# Designing a minibinder against a CoA-binding domain-containing protein

The target is a CoA-binding domain-containing protein from Alphaproteobacteria.

Target sequence: MKHSLESLLRPQSVAVIGASDNPARIGGRPIYSMLKDNFQGKLFPVNPNRDIVQGLQAYPNISSVPVPVDSAVISVPENVALQVIKECAESGVKSAVVFTSGFAETGTAGLDAQQQIAKIASDSGMRILGPNCLGVFNLSAGWFGTFANTLAIRKFRMVP

Starting binder: EDIPDLYLSESNFKGWKEKSGDEIIFTYPSFSPDSLQIKADLSKKKKDEEGYYYYNAEAMLKNKKTGKIEESKKARLYVEPKLLQ

In silico complex, binder last:
């Protein structure tokens, strides 16, 4: 079973796994950007050590989020990324954007993890972007699955 | 219908680009059997209601092995000129 392109480009429910109160951090920037631009869907910070992130109720894990999740933004360290991705697939998450880097670069253990993630994607139908992905976003939905500075985007004008 | 407004810059895109004539294709890295691609028509630059320029584009899920387009959707692409070089 494959999930639609819609979950990548206009998710109605987004979990940010590895969420941070600090908008300067990779796990904080997507939340900050979506709050600032009035993201049209529901936003769920996931952090096992926090009850509130940036004014939003946070959840200890993806399975505790009370609604089906269309897209998960994954900003956890590489040593836990595989397990987080497994949990997302088991929870029925439709797509994931993996910021985490360093899989194949960490030798045979990292390559093995990368191969296991590819198998999870194939078996579950969850679309998994990454590794070392800088994010996906859709300005018309206020969807900022990215840690890039979105204020610079608003100042930019394209010239021939 | 809700047309996505996509933005790509050097600071927010890591992936592959292929330019041919008036067409450019951006491909995201993917663990999945298919990849997210954005194909833009560079033949005509358009202007939105706020004065920002964009290109007509298509967001696609493309099978890595067969090259088959499994799903596509019209999009507007805002892109940093440096990425078009």
């Amino acid at each position: 079973m494959k999930h639609s392109l819609e979950s990548l480009l206009r998710p109605q429910s987004v979990a940010v796994i590895g969420a941070s109160d600090n908008p300067a951090r990779i796990g904080g920037r997507p939340i900050y950007s979506m709050l600032k631009d009035n993201f049209q869907g529901k936003l769920f910070p996931v952090n096992p050590n926090r009850d509130i992130v940036q004014g939003l109720q946070a959840y200890p894990n993806i399975s505790s989020v009370p609604v089906p999740v269309d897209s998960a933004v994954i900003s956890v360290p590489e040593n836990v990324a595989l397990q987080v991705i497994k949990e997302c697939a088991e929870s029925g998450v439709k797509s994931a954007v993996v910021f985490t880097s360093g899989f194949a670069e960490t030798g045979t253990a990292g390559l093995d993890a990368q191969q296991q993630i590819a198998k999870i994607a194939s078996d579950s139908g969850m679309r998994i972007l990454g590794p070392n992905c800088l994010g996906v976003f859709n300005l018309s939905a206020g969807w900022f699955g990215t840690f890039a500075n979105t204020l610079a985007i608003r100042k930019f004008r394209m010239v021939p | 219908e809700d047309i996505p407004d996509l933005y790509l810059s050097e600071s927010n895109f890591k992936g592959w680009k292929e330019k041919s004539g008036d067409e450019i294709i951006f491909t995201y890295p993917s663990f999945s059997p298919d990849s997210l691609q954005i194909k833009a028509d560079l033949s005509k630059k358009k202007k939105d209601e706020e004065g920002y320029y964009y290109y007509n584009a298509e967001a696609m899920l493309k099978n890595k092995k067969t090259g088959k387009i499994e799903e596509s959707k019209k999009a507007r692409l805002y892109v940093e000129p440096k990425l078009l070089q």

All structures and binding effects described here are predicted by computation, and none has been measured.

## Step 1: Tyr28Gln, Lys46Glu, Tyr52Gln

Together, Tyr28Gln, Lys46Glu and Tyr52Gln are predicted to be deleterious. The binder's loop residue Tyr28 rests against target Val136, whereas glutamine hydrogen-bonds to the backbone of target Gly135. At strand position 52, glutamine only grazes target Phe156 and Arg157, which tyrosine covered, and position 46 makes no lasting contact either way. Lost aromatic packing may be the cost, though we cannot say at which site. The starting design remains the parent.

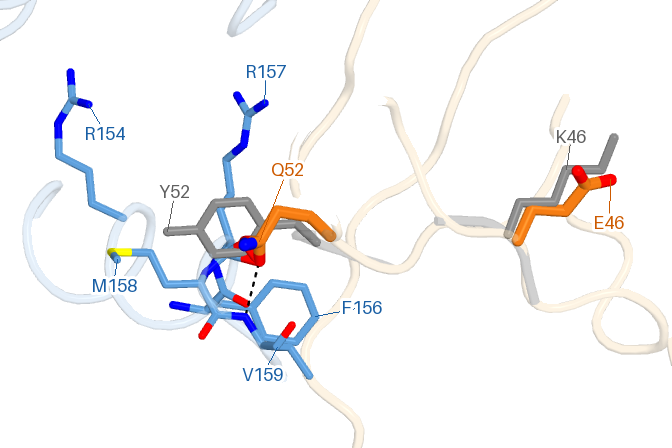
Tyr52Gln and Lys46Glu with target Phe156, Arg157 and Met158; old side chains are gray, new ones orange and target residues blue. Dashes in these pictures mark polar contacts in a single prediction; only those that persist from model to model count as bonds in the text.

## Step 2: Ser32Pro, Tyr52Ser, Glu71Leu, Glu80Pro

Ser32Pro, Tyr52Ser, Glu71Leu and Glu80Pro are predicted to diminish binding severely, and are dropped. No reliable complex emerges, so only the parent offers clues. There, binder Ser32 and Glu71 hydrogen-bond to the backbones of target Ile128 and Leu5, respectively, while Glu80 has no stable contact. Proline could distort the loop at 32, but the other mutations may contribute.

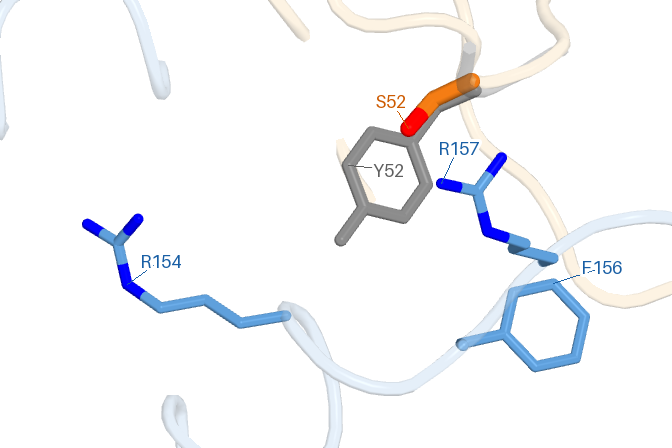
Tyr52Ser with target Arg154, Phe156 and Arg157, the variant overlaid on the parent's pose.

## Step 3: Asn12Met, Gly15Gln, Glu50Lys, Lys73Glu

The combination of Asn12Met, Gly15Gln, Glu50Lys and Lys73Glu is predicted to be beneficial and becomes the parent. On the binder's helix, Asn12 touched target Phe137, while the longer, nonpolar methionine also reaches Leu134. Strand position 73 exchanges a salt bridge to target Glu6 for one to Arg10 and adds contact with Leu5. Binder Gln15 only brushes the target, and Lys50 has no steady partner. Better hydrophobic coverage and the new charge pairing are both plausible contributors.

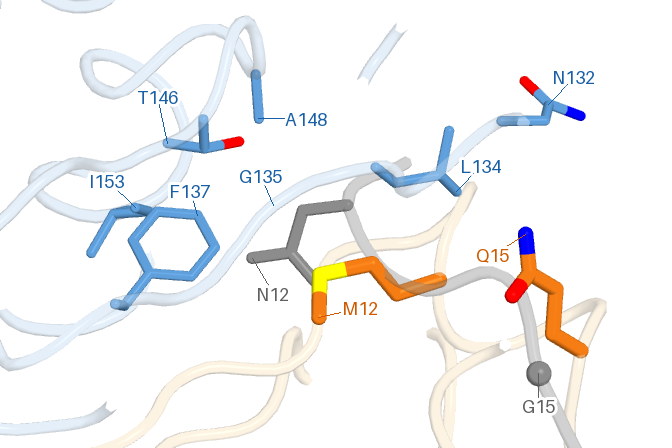
Asn12Met and Gly15Gln with target Asn132, Leu134 and Phe137.

## Step 4: Leu61Glu, Glu70Asp

With Leu61Glu and Glu70Asp, the design is far inferior by the score, and the parent stands. The variant has no dependable placement. In the parent, strand residue Leu61 lies against target Ser4, Leu5 and Arg127, while Glu70 has no persistent contact. I suspect the cost of putting a carboxylate against target Leu5, even with an arginine nearby.

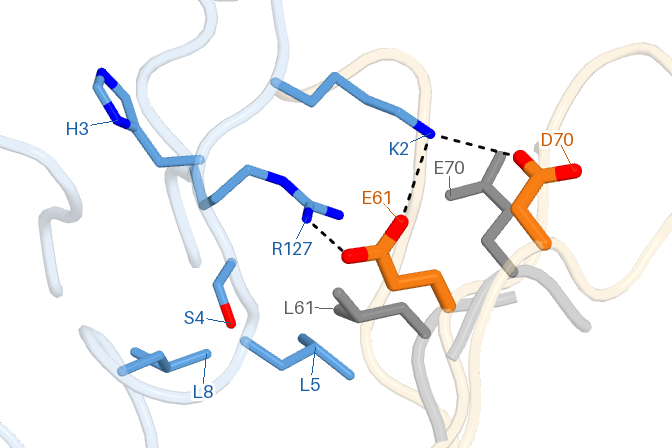
Leu61Glu and Glu70Asp with target Ser4, Leu5, Leu8 and Arg127.

## Step 5: Tyr7Met, Pro29Leu, Ser30Leu

Tyr7Met, Pro29Leu and Ser30Leu are predicted to be strongly deleterious and are not kept. The complex cannot be modelled with confidence. The parent's Tyr7 sits against target Phe137 and Ile153, and its Pro29 and Ser30 both form main-chain hydrogen bonds with target Gly130. Such bonds need precise geometry, which two leucines in this loop may upset.

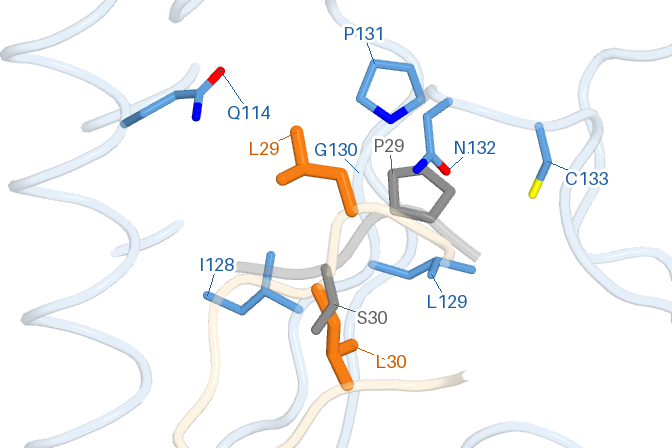
Pro29Leu and Ser30Leu with target residues Ile128 through Cys133.

## Step 6: Pro4Gln, Met12Ile, Glu80Asp

Introducing Pro4Gln, Met12Ile and Glu80Asp is predicted to diminish binding, so the parent is unchanged. Binder Gln4 adds hydrogen bonds to target Arg10 and Asn138, but Asp2 loses its own to Arg10. Binder Asp80 picks up target Phe156. Isoleucine at 12 keeps target Leu134 and gives up Phe137, suggesting that a shorter, branched side chain cannot span the patch as methionine does.

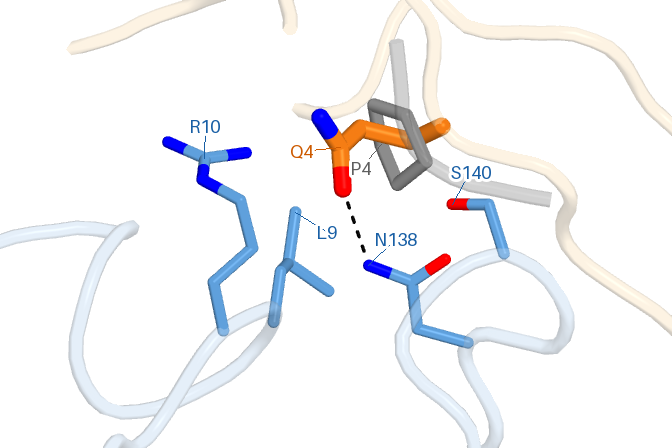
Pro4Gln with target Leu9, Arg10, Asn138 and Ser140.

## Step 7: Tyr28Ser, Ser32Pro

The pair Tyr28Ser and Ser32Pro is far inferior by the score and is discarded. No trustworthy pose is found. The parent's Tyr28 covers target Leu129, Cys133 and Val136, a surface too broad for serine. Proline at 32 has now appeared in two such collapses, perhaps because it constrains the loop beside target Ile128, but never alone.

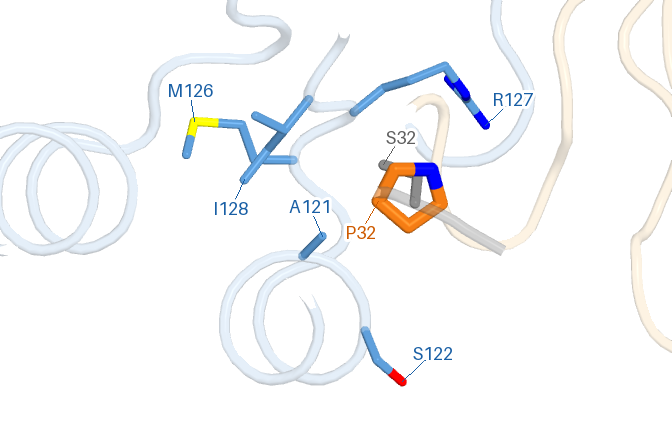
Ser32Pro with target Ala121, Ser122, Arg127 and Ile128, the variant overlaid on the parent's pose.

## Step 8: Glu1Gln, Ser11Ala, Tyr52Gln

Glu1Gln, Ser11Ala and Tyr52Gln are predicted to boost binding, and all are carried forward. Binder Tyr52 leaned on target Arg157 and Met158; glutamine instead contacts Phe156 and hydrogen-bonds to its backbone. Binder Gln1 and Ala11 only skim target Arg10 and Leu134, respectively. The new bond may help, although the same mutation did not form it in step 1, so context seems to matter.

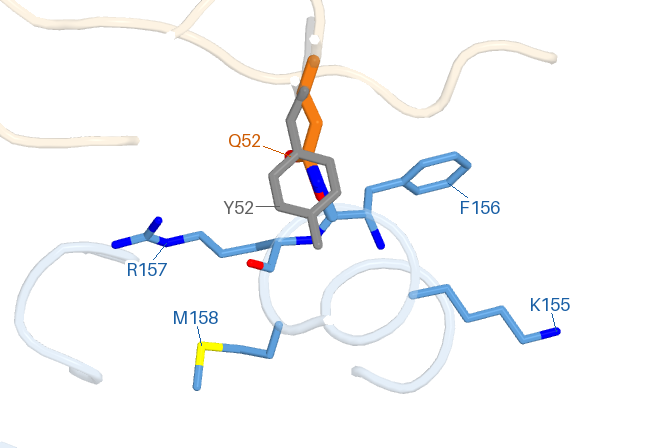
Tyr52Gln with target Lys155, Phe156, Arg157 and Met158.

## Step 9: Tyr28Gln, Ser72Arg

Tyr28Gln with Ser72Arg is predicted to be deleterious, and neither is retained. Binder Gln28 preserves the hydrogen bond to the target Gly135 backbone but loses the ring's packing against Leu129, Cys133 and Val136. Position 72 stays at the fringe of target Leu5, while binder Glu70 loses a salt bridge to target Arg127. The missing ring seems the likeliest cause.

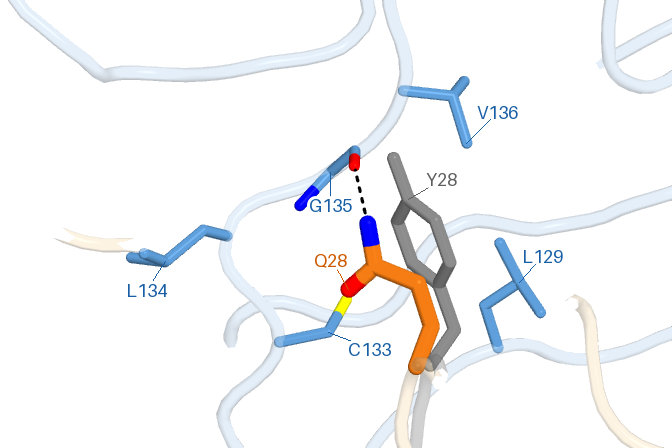
Tyr28Gln with target Leu129, Cys133, Gly135 and Val136.

## Step 10: Pro4Phe, Asp5Leu, Ala11His, Glu70Ile

A large loss of binding is predicted for Pro4Phe, Asp5Leu, Ala11His and Glu70Ile, which are set aside. The binder shifts on the target. Its strand residue Asp5 made backbone hydrogen bonds with target Asn138 and Leu139, and Leu5 makes neither. Binder Phe4 settles against target Phe137 and Met158, while Ile70 forfeits the Arg127 salt bridge and His11 has no steady contact. The new hydrophobic packing apparently cannot replace the polar anchors.

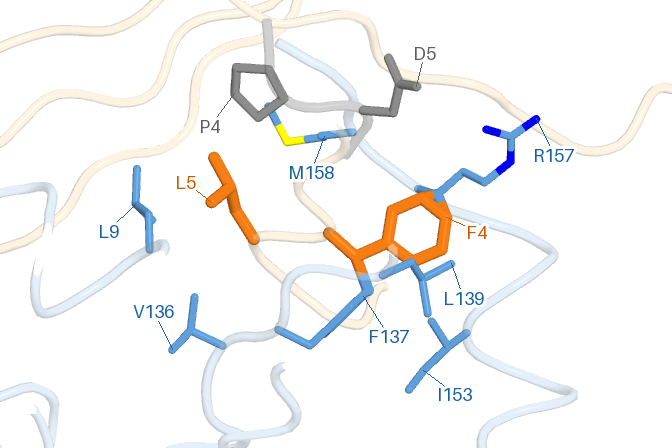
Asp5Leu and Pro4Phe with target Phe137, Leu139 and Met158, the old binder overlaid on the new pose.

## Step 11: Ala11Ser, Tyr28Asp, Gln52Leu, Ser72Glu

Ala11Ser, Tyr28Asp, Gln52Leu and Ser72Glu give a design that is far inferior by the score, leaving the parent in place. Its binding mode is unresolved. Aspartate at 28 would put a charge where the binder's ring meets target Leu129 and Val136, and Leu52 has no side-chain donor for the target Phe156 backbone. Either could matter more than the changes at the peripheral positions 11 and 72.

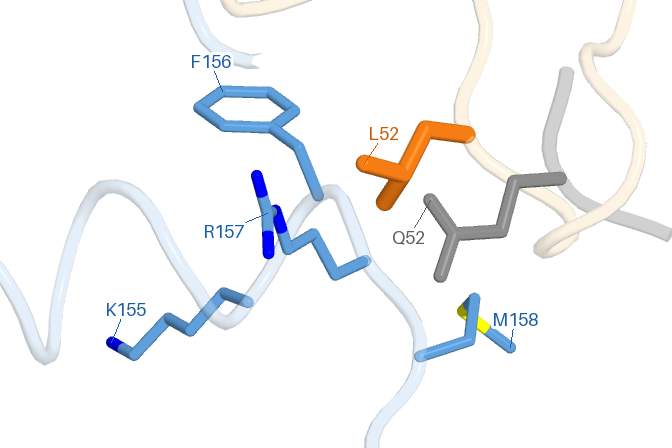
Gln52Leu with target Lys155, Phe156, Arg157 and Met158.

## Step 12: Ser9Thr, Lys17Gly

Ser9Thr and Lys17Gly yield a design that is superior by the score and takes over as parent. Direct contacts explain little: binder Thr9, in a loop, just reaches target Phe137, and position 17 has no stable contact before or after. However, the binder's Trp16 now lies against target Cys133 and Leu134. The adjacent glycine may let the end of the helix adjust and bring the indole in.

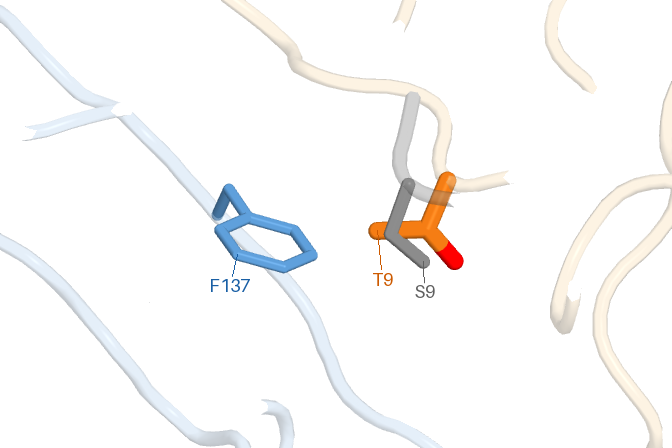
Ser9Thr with target Phe137.

## Step 13: Gln1Arg, Gln15Thr, Glu71Trp

The set Gln1Arg, Gln15Thr and Glu71Trp is predicted to diminish binding and is not adopted. Binder Arg1 brings a positive charge close to target Arg10, and Thr15 loses a marginal contact. Trp71, on a binder strand, touches target Ser4 and Leu5 but lacks glutamate's hydrogen bonds to them. The main-chain bond from binder Ser30 to target Gly130 also disappears. Repulsion and lost hydrogen bonds probably share the cost.

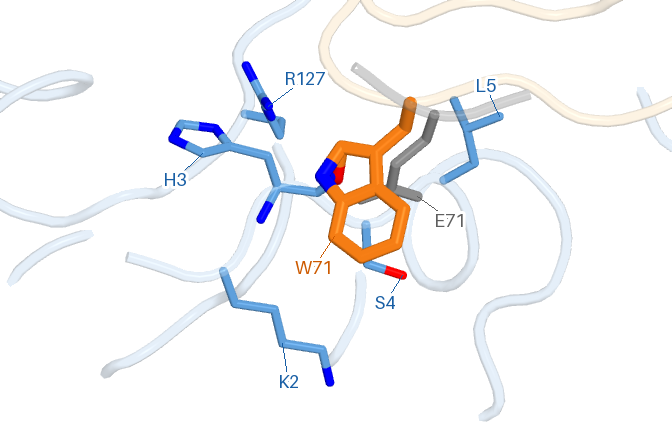
Glu71Trp with target Lys2, Ser4, Leu5 and Arg127.

## Step 14: Asp2Ser, Pro29Val, Tyr78Glu

Asp2Ser, Pro29Val and Tyr78Glu are predicted to be severely deleterious, so the parent holds. Again there is no credible pose. The parent's Asp2 makes a backbone hydrogen bond with target Arg10, and its Tyr78 hardly reaches the target. Binder Pro29 fits against target Gly130 and Cys133. Both replacements of this proline accompany a collapse, hinting that its rigidity shapes the loop.

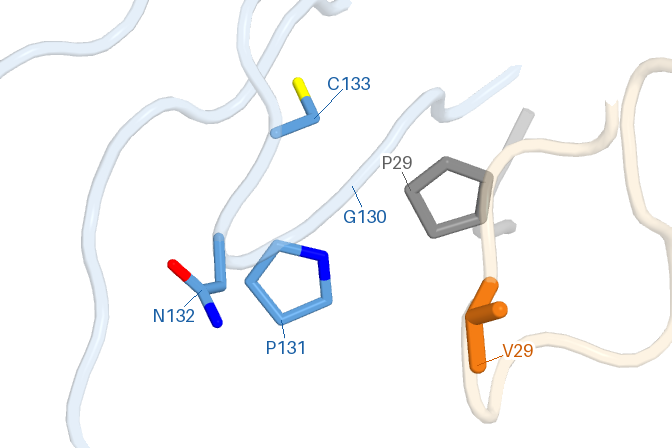
Pro29Val with target Gly130, Pro131, Asn132 and Cys133.

## Step 15: Tyr28Gln, Glu49Lys

Pairing Tyr28Gln with Glu49Lys is predicted to be deleterious, and both are dropped. Binder position 49 has no lasting contact in either form. Gln28 again keeps the bond to target Gly135 while abandoning Leu129, Cys133 and Val136. This is the clearest suggestion yet that the ring supplies something the hydrogen bond alone cannot.

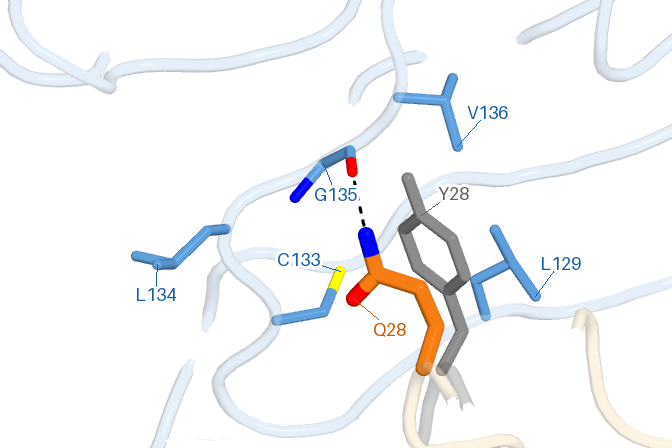
Tyr28Gln with target Leu129 and Cys133 through Val136.

## Step 16: Leu6Ile, Phe31Leu, Glu71Phe, Glu73Ala

The variant with Leu6Ile, Phe31Leu, Glu71Phe and Glu73Ala is inferior by the score and goes no further. The binder's loop residue Phe31 nestles among target Val98, Gln114, Ile117, Ile128, Gly130 and Pro131. Leucine loses Val98 and Ile128, and its main-chain bond moves from Ile128 to Gly130, as though it underfills the pocket. Binder Phe71 gives up hydrogen bonds and Ala73 the salt bridge to target Arg10. Ile6 gains packing with target Leu9, apparently too little to compensate.

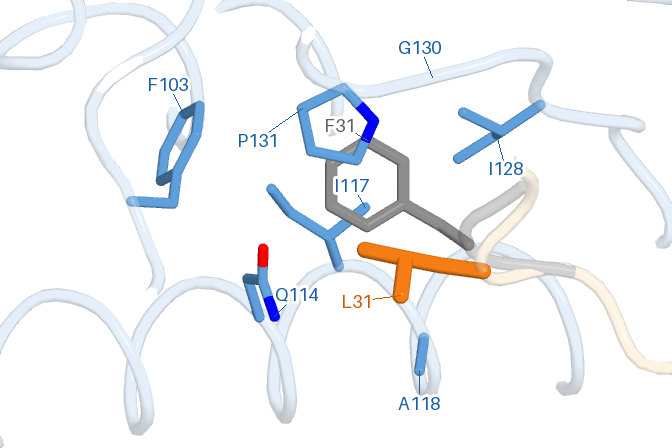
Phe31Leu with target Gln114, Ile117, Ala118, Ile128 and Pro131.

## Step 17: Asp2Tyr, Tyr7Gly

Asp2Tyr and Tyr7Gly are predicted to be neutral, and the parent is retained. Binder Tyr2 trades a backbone hydrogen bond with target Arg10 for packing against it and a bond to Ser140. Glycine at 7 surrenders most of the contact with target Phe137, Leu139 and Ile153, while binder Leu6 and Thr9 gain packing. Either Tyr7 matters less than it appears to, or these gains offset its loss.

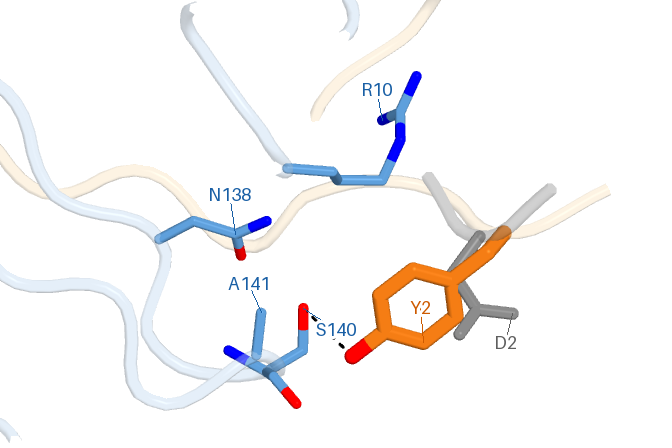
Asp2Tyr with target Arg10, Asn138, Ser140 and Ala141.

## Step 18: Ser32Gly, Glu71Gln, Tyr78Ile

Predicted binding is about unchanged by Ser32Gly, Glu71Gln and Tyr78Ile, which are not carried forward. Binder Gln71 keeps the hydrogen bond to the target Leu5 backbone, so a charge seems unnecessary here. Gly32 loses its bond to target Ile128, and position 78 stays peripheral. Tolerance of glycine suggests that, if Pro32 did harm earlier, it did so through conformation more than through a missing hydroxyl.

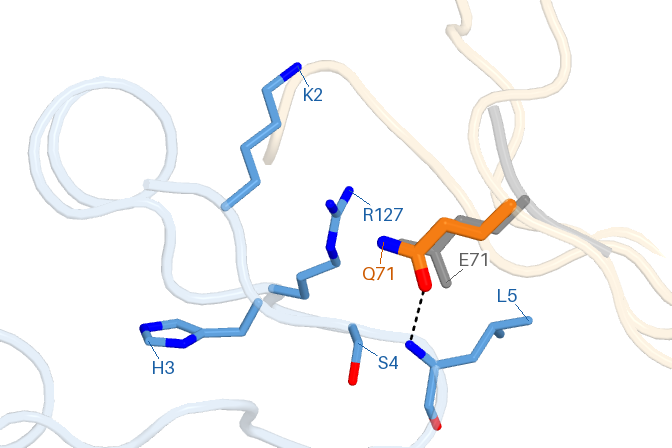
Glu71Gln with target Lys2, Ser4, Leu5 and Arg127.

## The final design

The best design is that of step 12, far superior to the start by the score and with a confidently predicted interface. It carries Glu1Gln, Ser9Thr, Ser11Ala, Asn12Met, Gly15Gln, Lys17Gly, Glu50Lys, Tyr52Gln and Lys73Glu.

Final binder: QDIPDLYLTEAMFKQWGEKSGDEIIFTYPSFSPDSLQIKADLSKKKKDEKGQYYYNAEAMLKNKKTGKIEESEKARLYVEPKLLQ

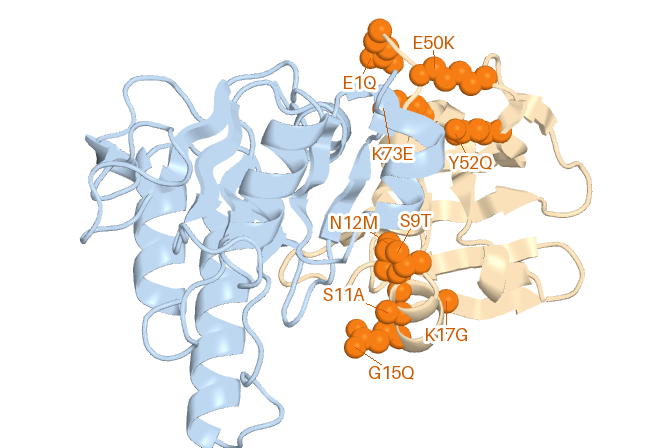
The final complex, with the target pale blue, the binder pale orange and side chains that differ from the start as orange spheres.

## What this target wants from a binder

Since mutations always came in groups, preferences at single positions are inferences. The predictions chiefly favor an intact binder loop from 28 to 32, hydrogen-bonded to the target backbone at Ile128 and Gly130. It does best with tyrosine at 28 over target Leu129 and Val136, proline at 29, and phenylalanine at 31 in the pocket by Val98 and Ile117.

Around that loop, they favor binder Met12 and Trp16 on the hydrophobic patch of target Cys133, Leu134 and Phe137, and Leu61 against target Leu5. The favored polar anchors are binder Asp5 at target Asn138 and Leu139, Gln52 at the Phe156 backbone, glutamate or glutamine at 71 by Leu5, and acidic residues at 34, 70 and 73 facing target Arg127 and Arg10.

The predictions argue against small or polar replacements for binder Tyr28, proline at 32, a charge at 61, hydrophobic substitutes at 5 or 71, and a positive charge beside target Arg10.